Researcher: The binder covers a mostly helical surface, edged by loops, on a HAD family phosphatase from unclassified Chloroflexota.

The target sequence is: MTISAIIFDLGGVLLRTADFAPREKLAIRLGMSRGELEQIIFAGESGDKVQRGEITSQQHWSNLATQFHYSDVKIYQLVEEFFATDEIDTNLLGFIRHLHKTYKTGLLSNAFDDLRQIITERWHFGDAFDNMVISAEVGLVKPDPHIYHLAVEQLGVKAEQAVFVDDMQHNIDGAKRVGMLGIHFRNPQQMRRELEQLLNGHNG

The starting minibinder, 73 residues long, is: MRFAELSREEAIRYFYLYMKRWKELDGYSPNAYIEEQNAARRAIRELFKEILAKGVTVDEMDEAVKKLKEADK

The two are predicted to dock like this:
Amino acid sequence: MTISAIIFDLGGVLLRTADFAPREKLAIRLGMSRGELEQIIFAGESGDKVQRGEITSQQHWSNLATQFHYSDVKIYQLVEEFFATDEIDTNLLGFIRHLHKTYKTGLLSNAFDDLRQIITERWHFGDAFDNMVISAEVGLVKPDPHIYHLAVEQLGVKAEQAVFVDDMQHNIDGAKRVGMLGIHFRNPQQMRRELEQLLNGHNG
Amino acid sequence: MRFAELSREEAIRYFYLYMKRWKELDGYSPNAYIEEQNAARRAIRELFKEILAKGVTVDEMDEAVKKLKEADK
């Protein structure tokens, strides 16, 4: 079995929150914990729907504006504050670009409908990947087995030829259930060491 | 940058108009106007940054947008 593709999660892997203080301050203003606020944004009825593409990100923010009794300007500020310290790990991006010279690279993200535009127009790293699967675009979310099948199919590889890298164990478990290899991401150094071990053990 | 040369009042007016257009486009079929939706999102983000850079507080921006919405009725 030869590894020919590496597929990366975005959030918690390539994109990480550098400072949680803005989210904590925002949560305090809303009368909740940071964890509760994150749950409202990324999960629950509206958050689950937006990640599946059943509603747009604009509709999602409008739902939250109603819930928080916020105006359009205030909900826009909330979104800007919430995501203000999310940063791309440029060293890890460089490593992915290096892998891209030899392997097929993919992105697989539970995310909203505007992510492709952000990657292309703000972060400029879409060319590091042969393919990007974004949950809102395809109507499937990790750890549904169908999203992993789609990701490997669009890269033109078998599941057993692909390594999936994600910071959430349940998403790794989902990838393994469809026959992929998995690396539970804890930090870039650990992930690179484990990936190199897999590549040496399978590809020589 | 095209928005940096606007006055505070002009920047807030364009921000409102792009937000209004963005909401209008969201009412059509998915992807029917994807390029225009993306352009509106881009403009809104740039204008928000420029308005704050001009020294306008979020509360001041909110009040100005409320007045513009009321004037459109």

How do they meet?

Modeller: Binder helix 1 lies by target T56, Q58, Q59 and D72. Helix 2 runs from target Q117 and E121 to Y76 and E80, and helix 3 covers the area around target V73. All the structures and binding effects here are predicted, and none is measured.

Researcher: Taking that design as the baseline, what does F48→K in helix 2 do?

Modeller: Predicted affinity falls sharply. The phenylalanine rests against target Y76, Q77 and E80, whereas the lysine variant cannot be placed reliably on the target. A flexible, charged chain probably substitutes poorly for a flat ring.

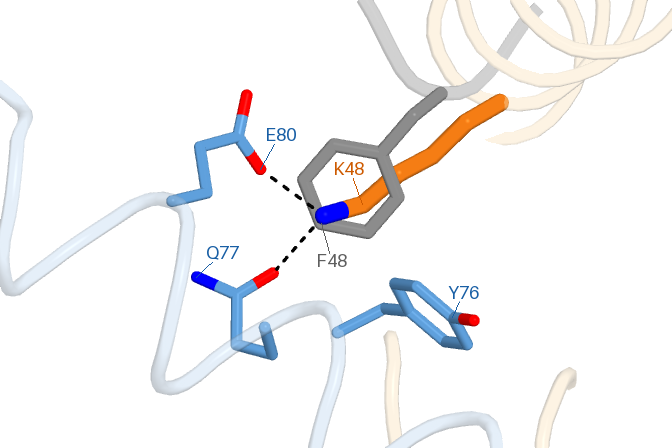
F48→K beside Y76, Q77 and E80, with the old side chain gray, the new one orange and target residues blue. Dashes in these pictures mark polar contacts in a single prediction; some don't hold up in repeat predictions, and the text doesn't count them.

Researcher: And F48→Q?

Modeller: It is predicted to be strongly deleterious, again without a dependable binding pose. Glutamine is uncharged, which suggests that the shared problem is losing the ring against target Y76.

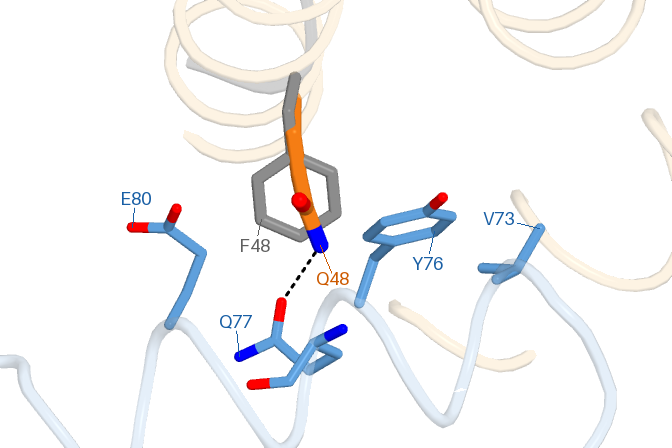
F48→Q with target V73, Y76, Q77 and E80.

Researcher: What about D26→E in helix 1?

Modeller: It is predicted to be neutral. Aspartate hydrogen-bonds to target T56 and Q59, while the longer glutamate engages only Q59, and binder W22 loses its backbone hydrogen bond with target Q58. New packing against Q59 may compensate. The baseline keeps D26.

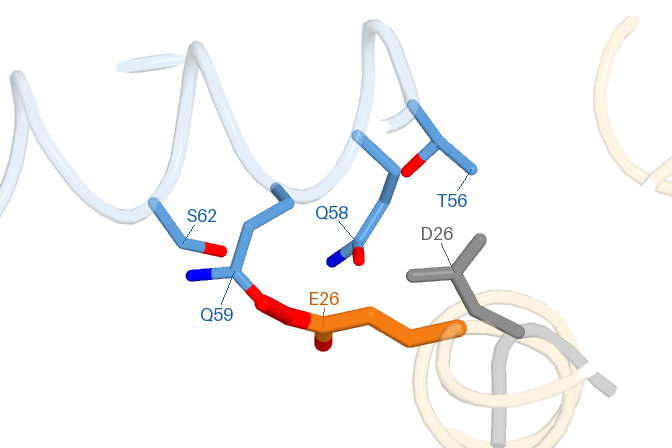
D26→E with target T56, Q58, Q59 and S62.

Researcher: How does F48→Y fare?

Modeller: Predicted affinity rises, and this variant becomes the baseline. Tyrosine keeps a ring against target Y76 and E80, though contact with Q77 drops away. Its hydroxyl may suit the polar surroundings, but no new contact explains the gain.

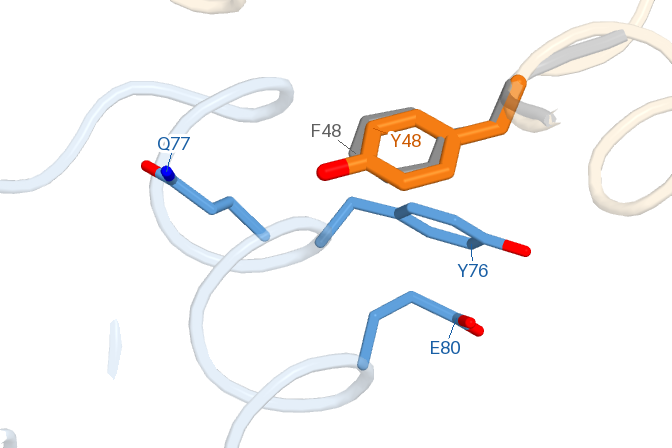
F48→Y with target Y76, Q77 and E80.

Researcher: What happens with M19→N in helix 1 and R45→I in helix 2 together?

Modeller: Predicted affinity is much lower. In the baseline, M19 touches target D72, and R45 lies against target R122 despite their like charges. The variant has no convincing pose. Lost packing may outweigh any relief from repulsion, but neither edit can be blamed alone.

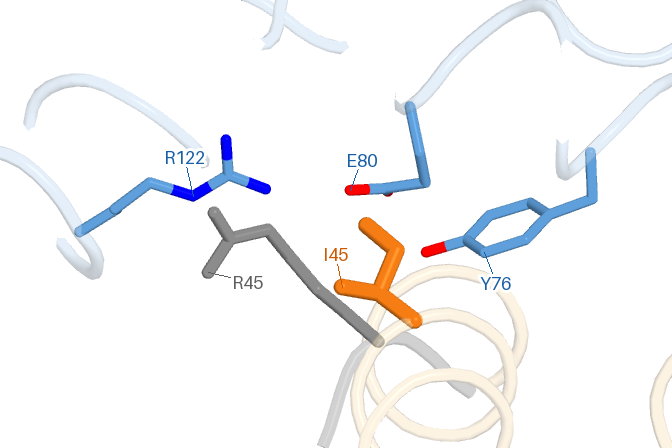
R45→I with target Y76, E80 and R122.

Researcher: And D59→Y in helix 3?

Modeller: It is predicted to impair binding. Aspartate forms a salt bridge with target K74, while tyrosine finds no lasting partner, so the missing charge pair is the likely cost.

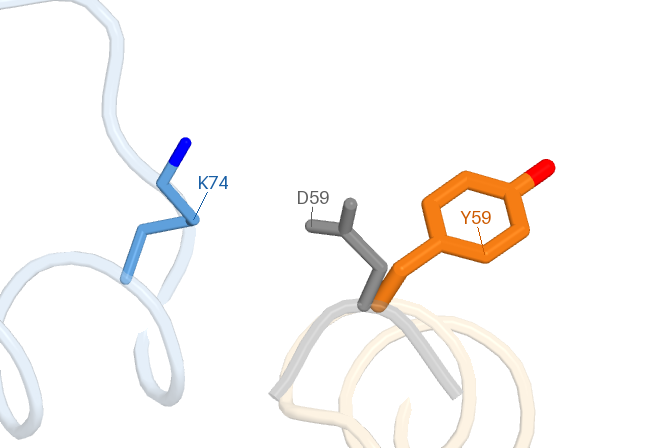
D59→Y with target K74.

Researcher: What does Y48→M do?

Modeller: The modelled interface deteriorates severely, and the binder's placement becomes uncertain. Methionine is hydrophobic but lacks the flat face that tyrosine offers target Y76 and E80, so hydrophobicity alone seems insufficient.

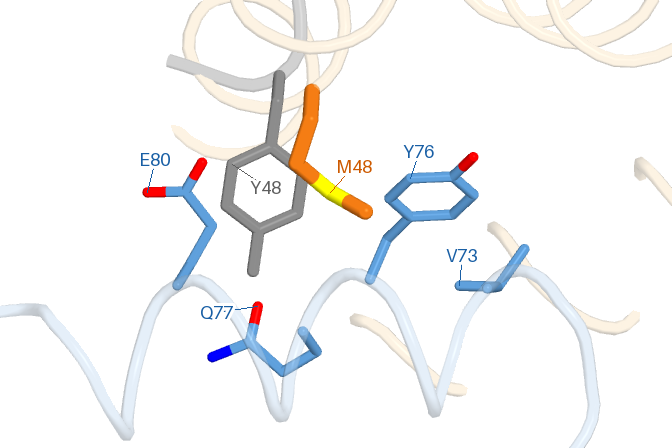
Y48→M with target V73, Y76, Q77 and E80.

Researcher: How about D62→Q in helix 3?

Modeller: Predicted affinity falls steeply. Glutamine keeps the hydrogen bond to target S71 and the contact with V73, and also presses against S71 and K74. However, binder D59 loses its salt bridge to K74. The longer, neutral side chain may disturb that lysine while removing a favorable negative charge nearby.

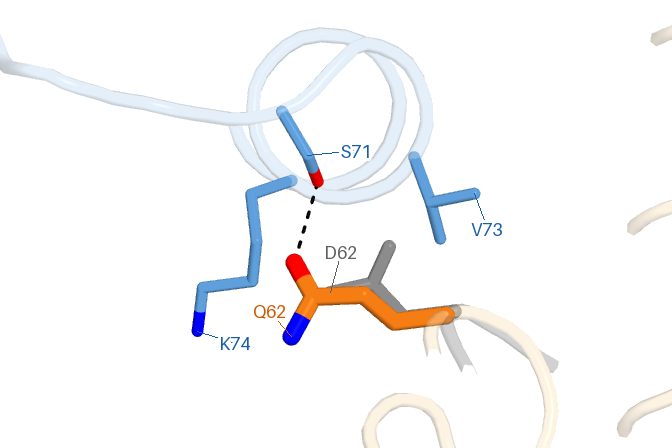
D62→Q with target S71, V73 and K74.

Researcher: What about F15→W in helix 1?

Modeller: Predicted affinity is much higher, making this the new baseline. In the preceding baseline, phenylalanine only grazes target V73, whereas tryptophan spreads across D72, V73 and Y76. Its larger ring system probably fills the space better. That apparently outweighs losses elsewhere: binder W22's backbone hydrogen bond with target Q58, binder R41's packing against target Q117, and binder K69's salt bridge to target D72.

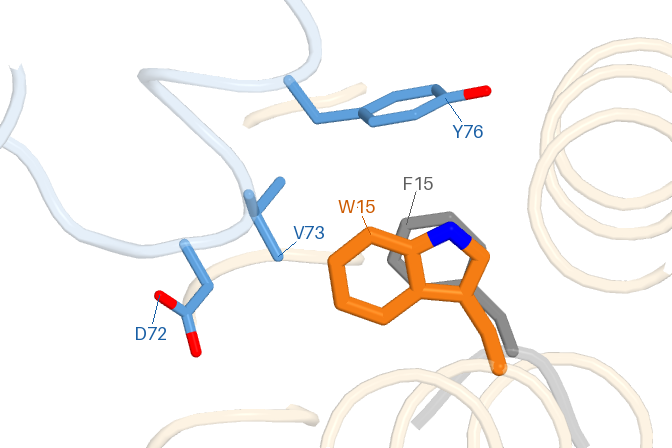
F15→W with target D72, V73 and Y76.

Researcher: And M19→R combined with V58→N in helix 3?

Modeller: The pair is predicted to be highly deleterious. Binder M19 and V58 provide nonpolar contact with target D72 and Q77, respectively, and with polar replacements no trustworthy pose emerges. Losing that packing is a plausible cause, though the two effects cannot be separated.

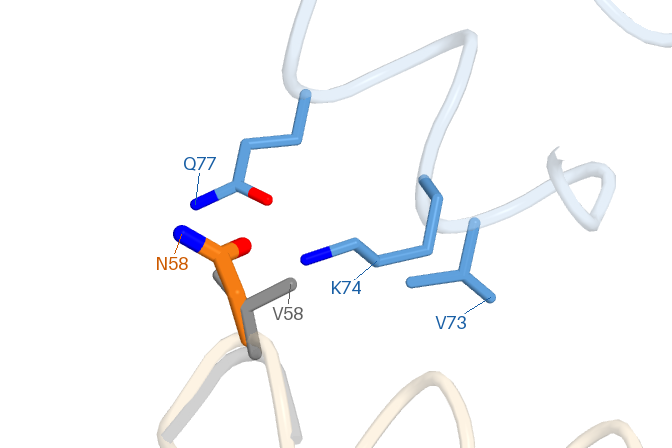
V58→N, overlaid on the earlier design's pose, with target V73, K74 and Q77.

Researcher: How does W15→K fare?

Modeller: Predicted affinity falls a long way, and the variant has no well-defined placement. A narrow, charged lysine presumably cannot replace tryptophan's broad cover of target D72, V73 and Y76, even with that aspartate nearby.

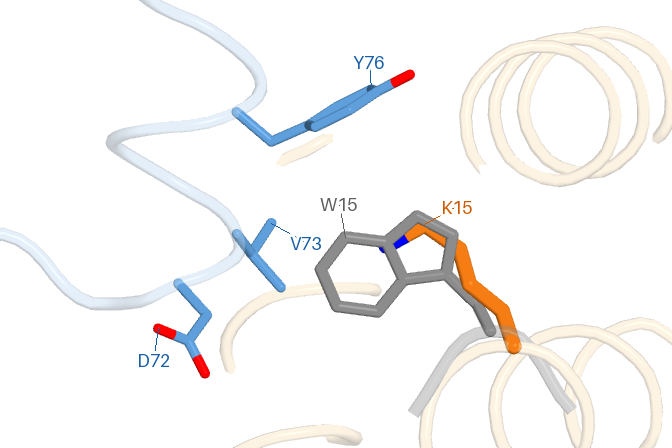
W15→K, overlaid on the earlier design's pose, with target D72, V73 and Y76.

Researcher: What of N38→D in helix 2 with K66→H in helix 3?

Modeller: Predicted affinity is lower. Aspartate retains asparagine's packing and backbone hydrogen bond with target Q117, but brings a negative charge close to target E121. Binder position 66 has no persistent target contact either way. Repulsion is therefore a reasonable explanation, although neither edit is isolated.

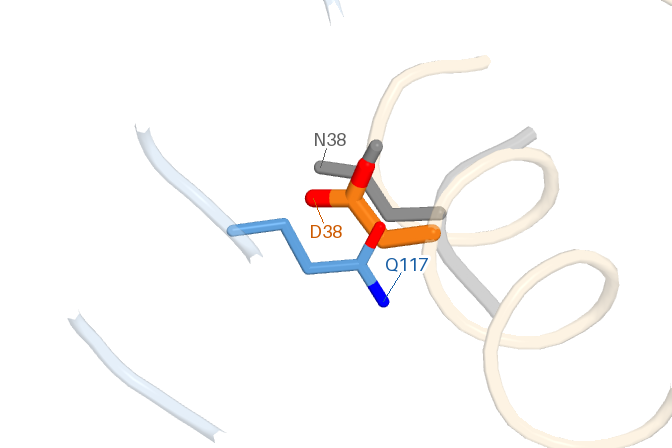
N38→D with target Q117.

Researcher: And R41→L with R42→V, both in helix 2?

Modeller: Together they are predicted to impair binding greatly. R41 touches target D114 and hydrogen-bonds to Q117, while R42 forms a salt bridge with target E121. Neither replacement holds a contact, and binder N38 loses its backbone hydrogen bond with Q117. This acidic, polar patch seems to favor long, positive side chains, though each arginine's share is unknown.

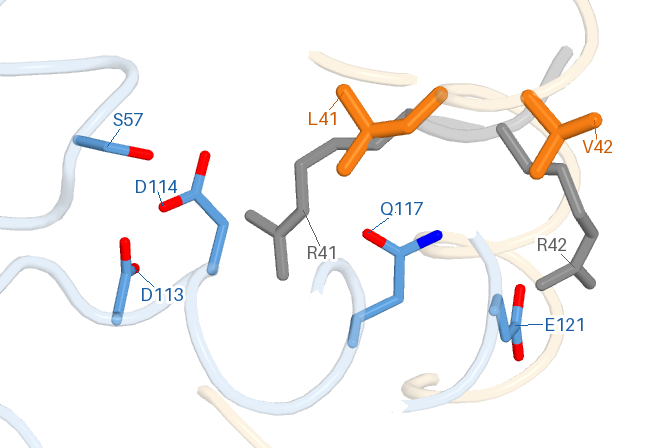
R41→L and R42→V with target S57, D113, D114, Q117 and E121.

Researcher: What does Y48→T do?

Modeller: The modelled interface deteriorates markedly. Threonine still touches target Y76 but no longer E80, probably because it is too short. A new salt bridge from binder R41 to target D113 does not make up the difference.

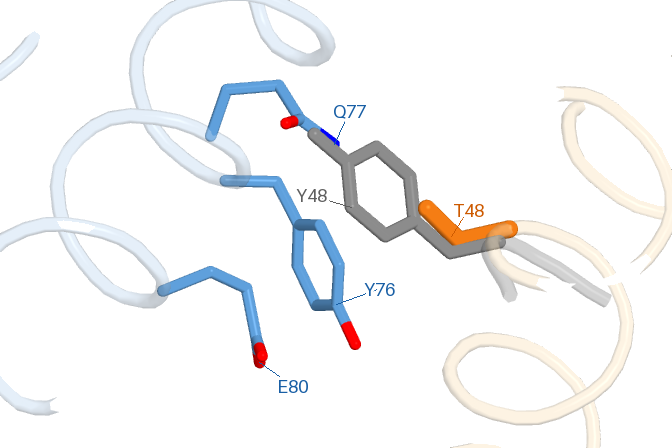
Y48→T with target Y76, Q77 and E80.

Researcher: How about M61→Y in helix 3?

Modeller: Predicted affinity is far lower. Both side chains sit against target V73, and binder K69 even regains its salt bridge with target D72, so the contacts leave this unexplained. A rigid ring may fit less well than flexible methionine.

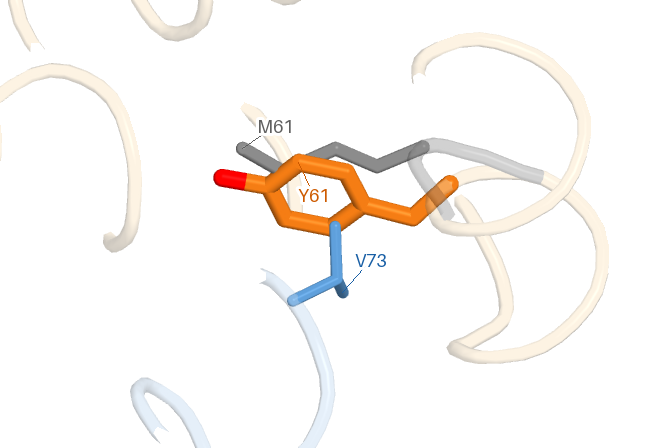
M61→Y with target V73.

Researcher: What does Y48→M do now that the baseline carries W15?

Modeller: It is again predicted to be strongly deleterious. Here methionine has a defined place against target Y76, but misses E80. The salt bridge from binder K69 to target D72 returns without offsetting the loss. The ring at binder position 48 appears to matter in both backgrounds.

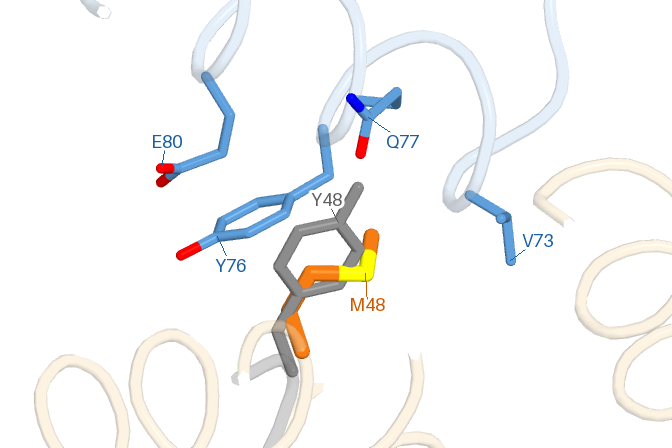
Y48→M with target V73, Y76, Q77 and E80.

Researcher: And D26→S together with K49→H in helix 2?

Modeller: The modelled interface improves, and both edits enter the baseline. Serine keeps the hydrogen bond to target T56 and the packing against T56 and Q58. It trades the hydrogen bond that aspartate makes to Q58 in the preceding baseline for a backbone one with target Q59. Histidine hydrogen-bonds to target E80, where lysine has no stable partner. Either edit, or both, could supply the gain.

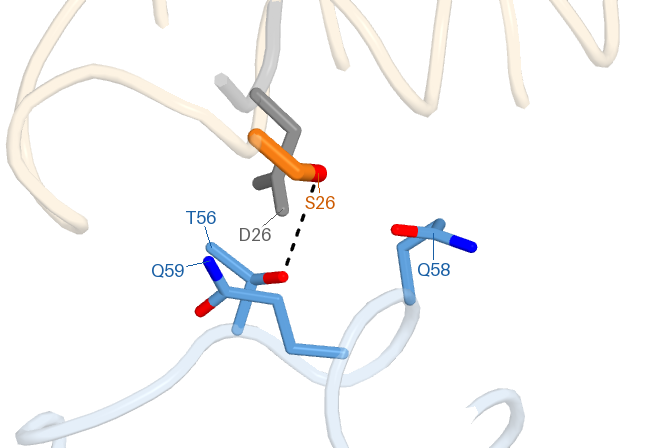
D26→S with target T56, Q58 and Q59.

Researcher: What about P30→W, in the loop after helix 1?

Modeller: Predicted affinity is essentially unchanged. Proline lies against target G53 and I55, while tryptophan meets target D113 and E137 instead, and binder S26 gains a hydrogen bond to target Q58. The exchange seems roughly even, and P30 stays.

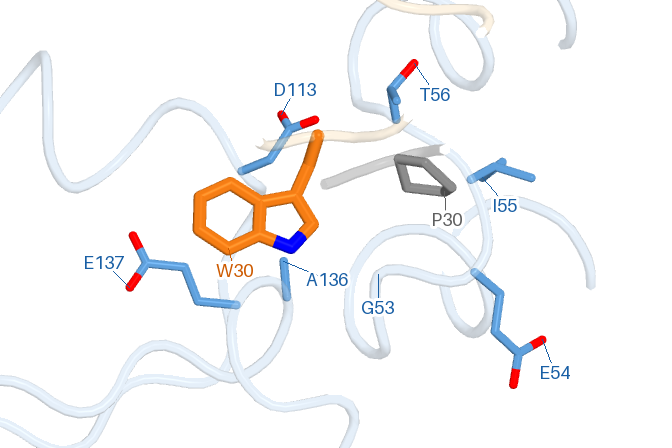
P30→W with target G53, E54, I55, T56, D113, A136 and E137.

Researcher: Which design ranks highest overall?

Modeller: The one carrying F15→W, D26→S, F48→Y and K49→H. Its predicted affinity is much higher than the starting design's, and its interface is modelled with confidence.

Its sequence is: MRFAELSREEAIRYWYLYMKRWKELSGYSPNAYIEEQNAARRAIRELYHEILAKGVTVDEMDEAVKKLKEADK

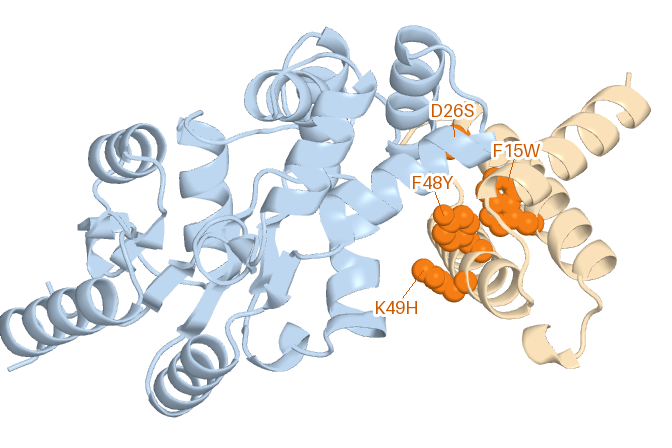
The final complex, with the target pale blue, the binder pale orange and side chains that differ from the start as orange spheres.

Researcher: What does this target want from a binder?

Modeller: Above all, the predictions favor broad aromatic side chains against the target helix running through D72, V73, Y76 and E80: tryptophan at binder position 15 and tyrosine at 48. They disfavor lysine at either position, and glutamine, methionine or threonine at 48. Rings do not suit every site, since methionine outranks tyrosine at binder position 61. Keeping binder M19 and V58 also looks preferable, although that evidence comes from paired edits.

Around this core, the predictions favor matched polar groups. Binder S26 and H49, judged as a pair, offer hydrogen bonds to target T56 and E80. Aspartates are preferred at binder positions 59 and 62, near target K74 and S71, though the K74 salt bridge is not among the final contacts. Facing target D114, Q117 and E121, the predictions favor keeping binder R41, R42 and neutral N38, and avoiding added negative charge or shorter hydrophobic replacements for the arginines.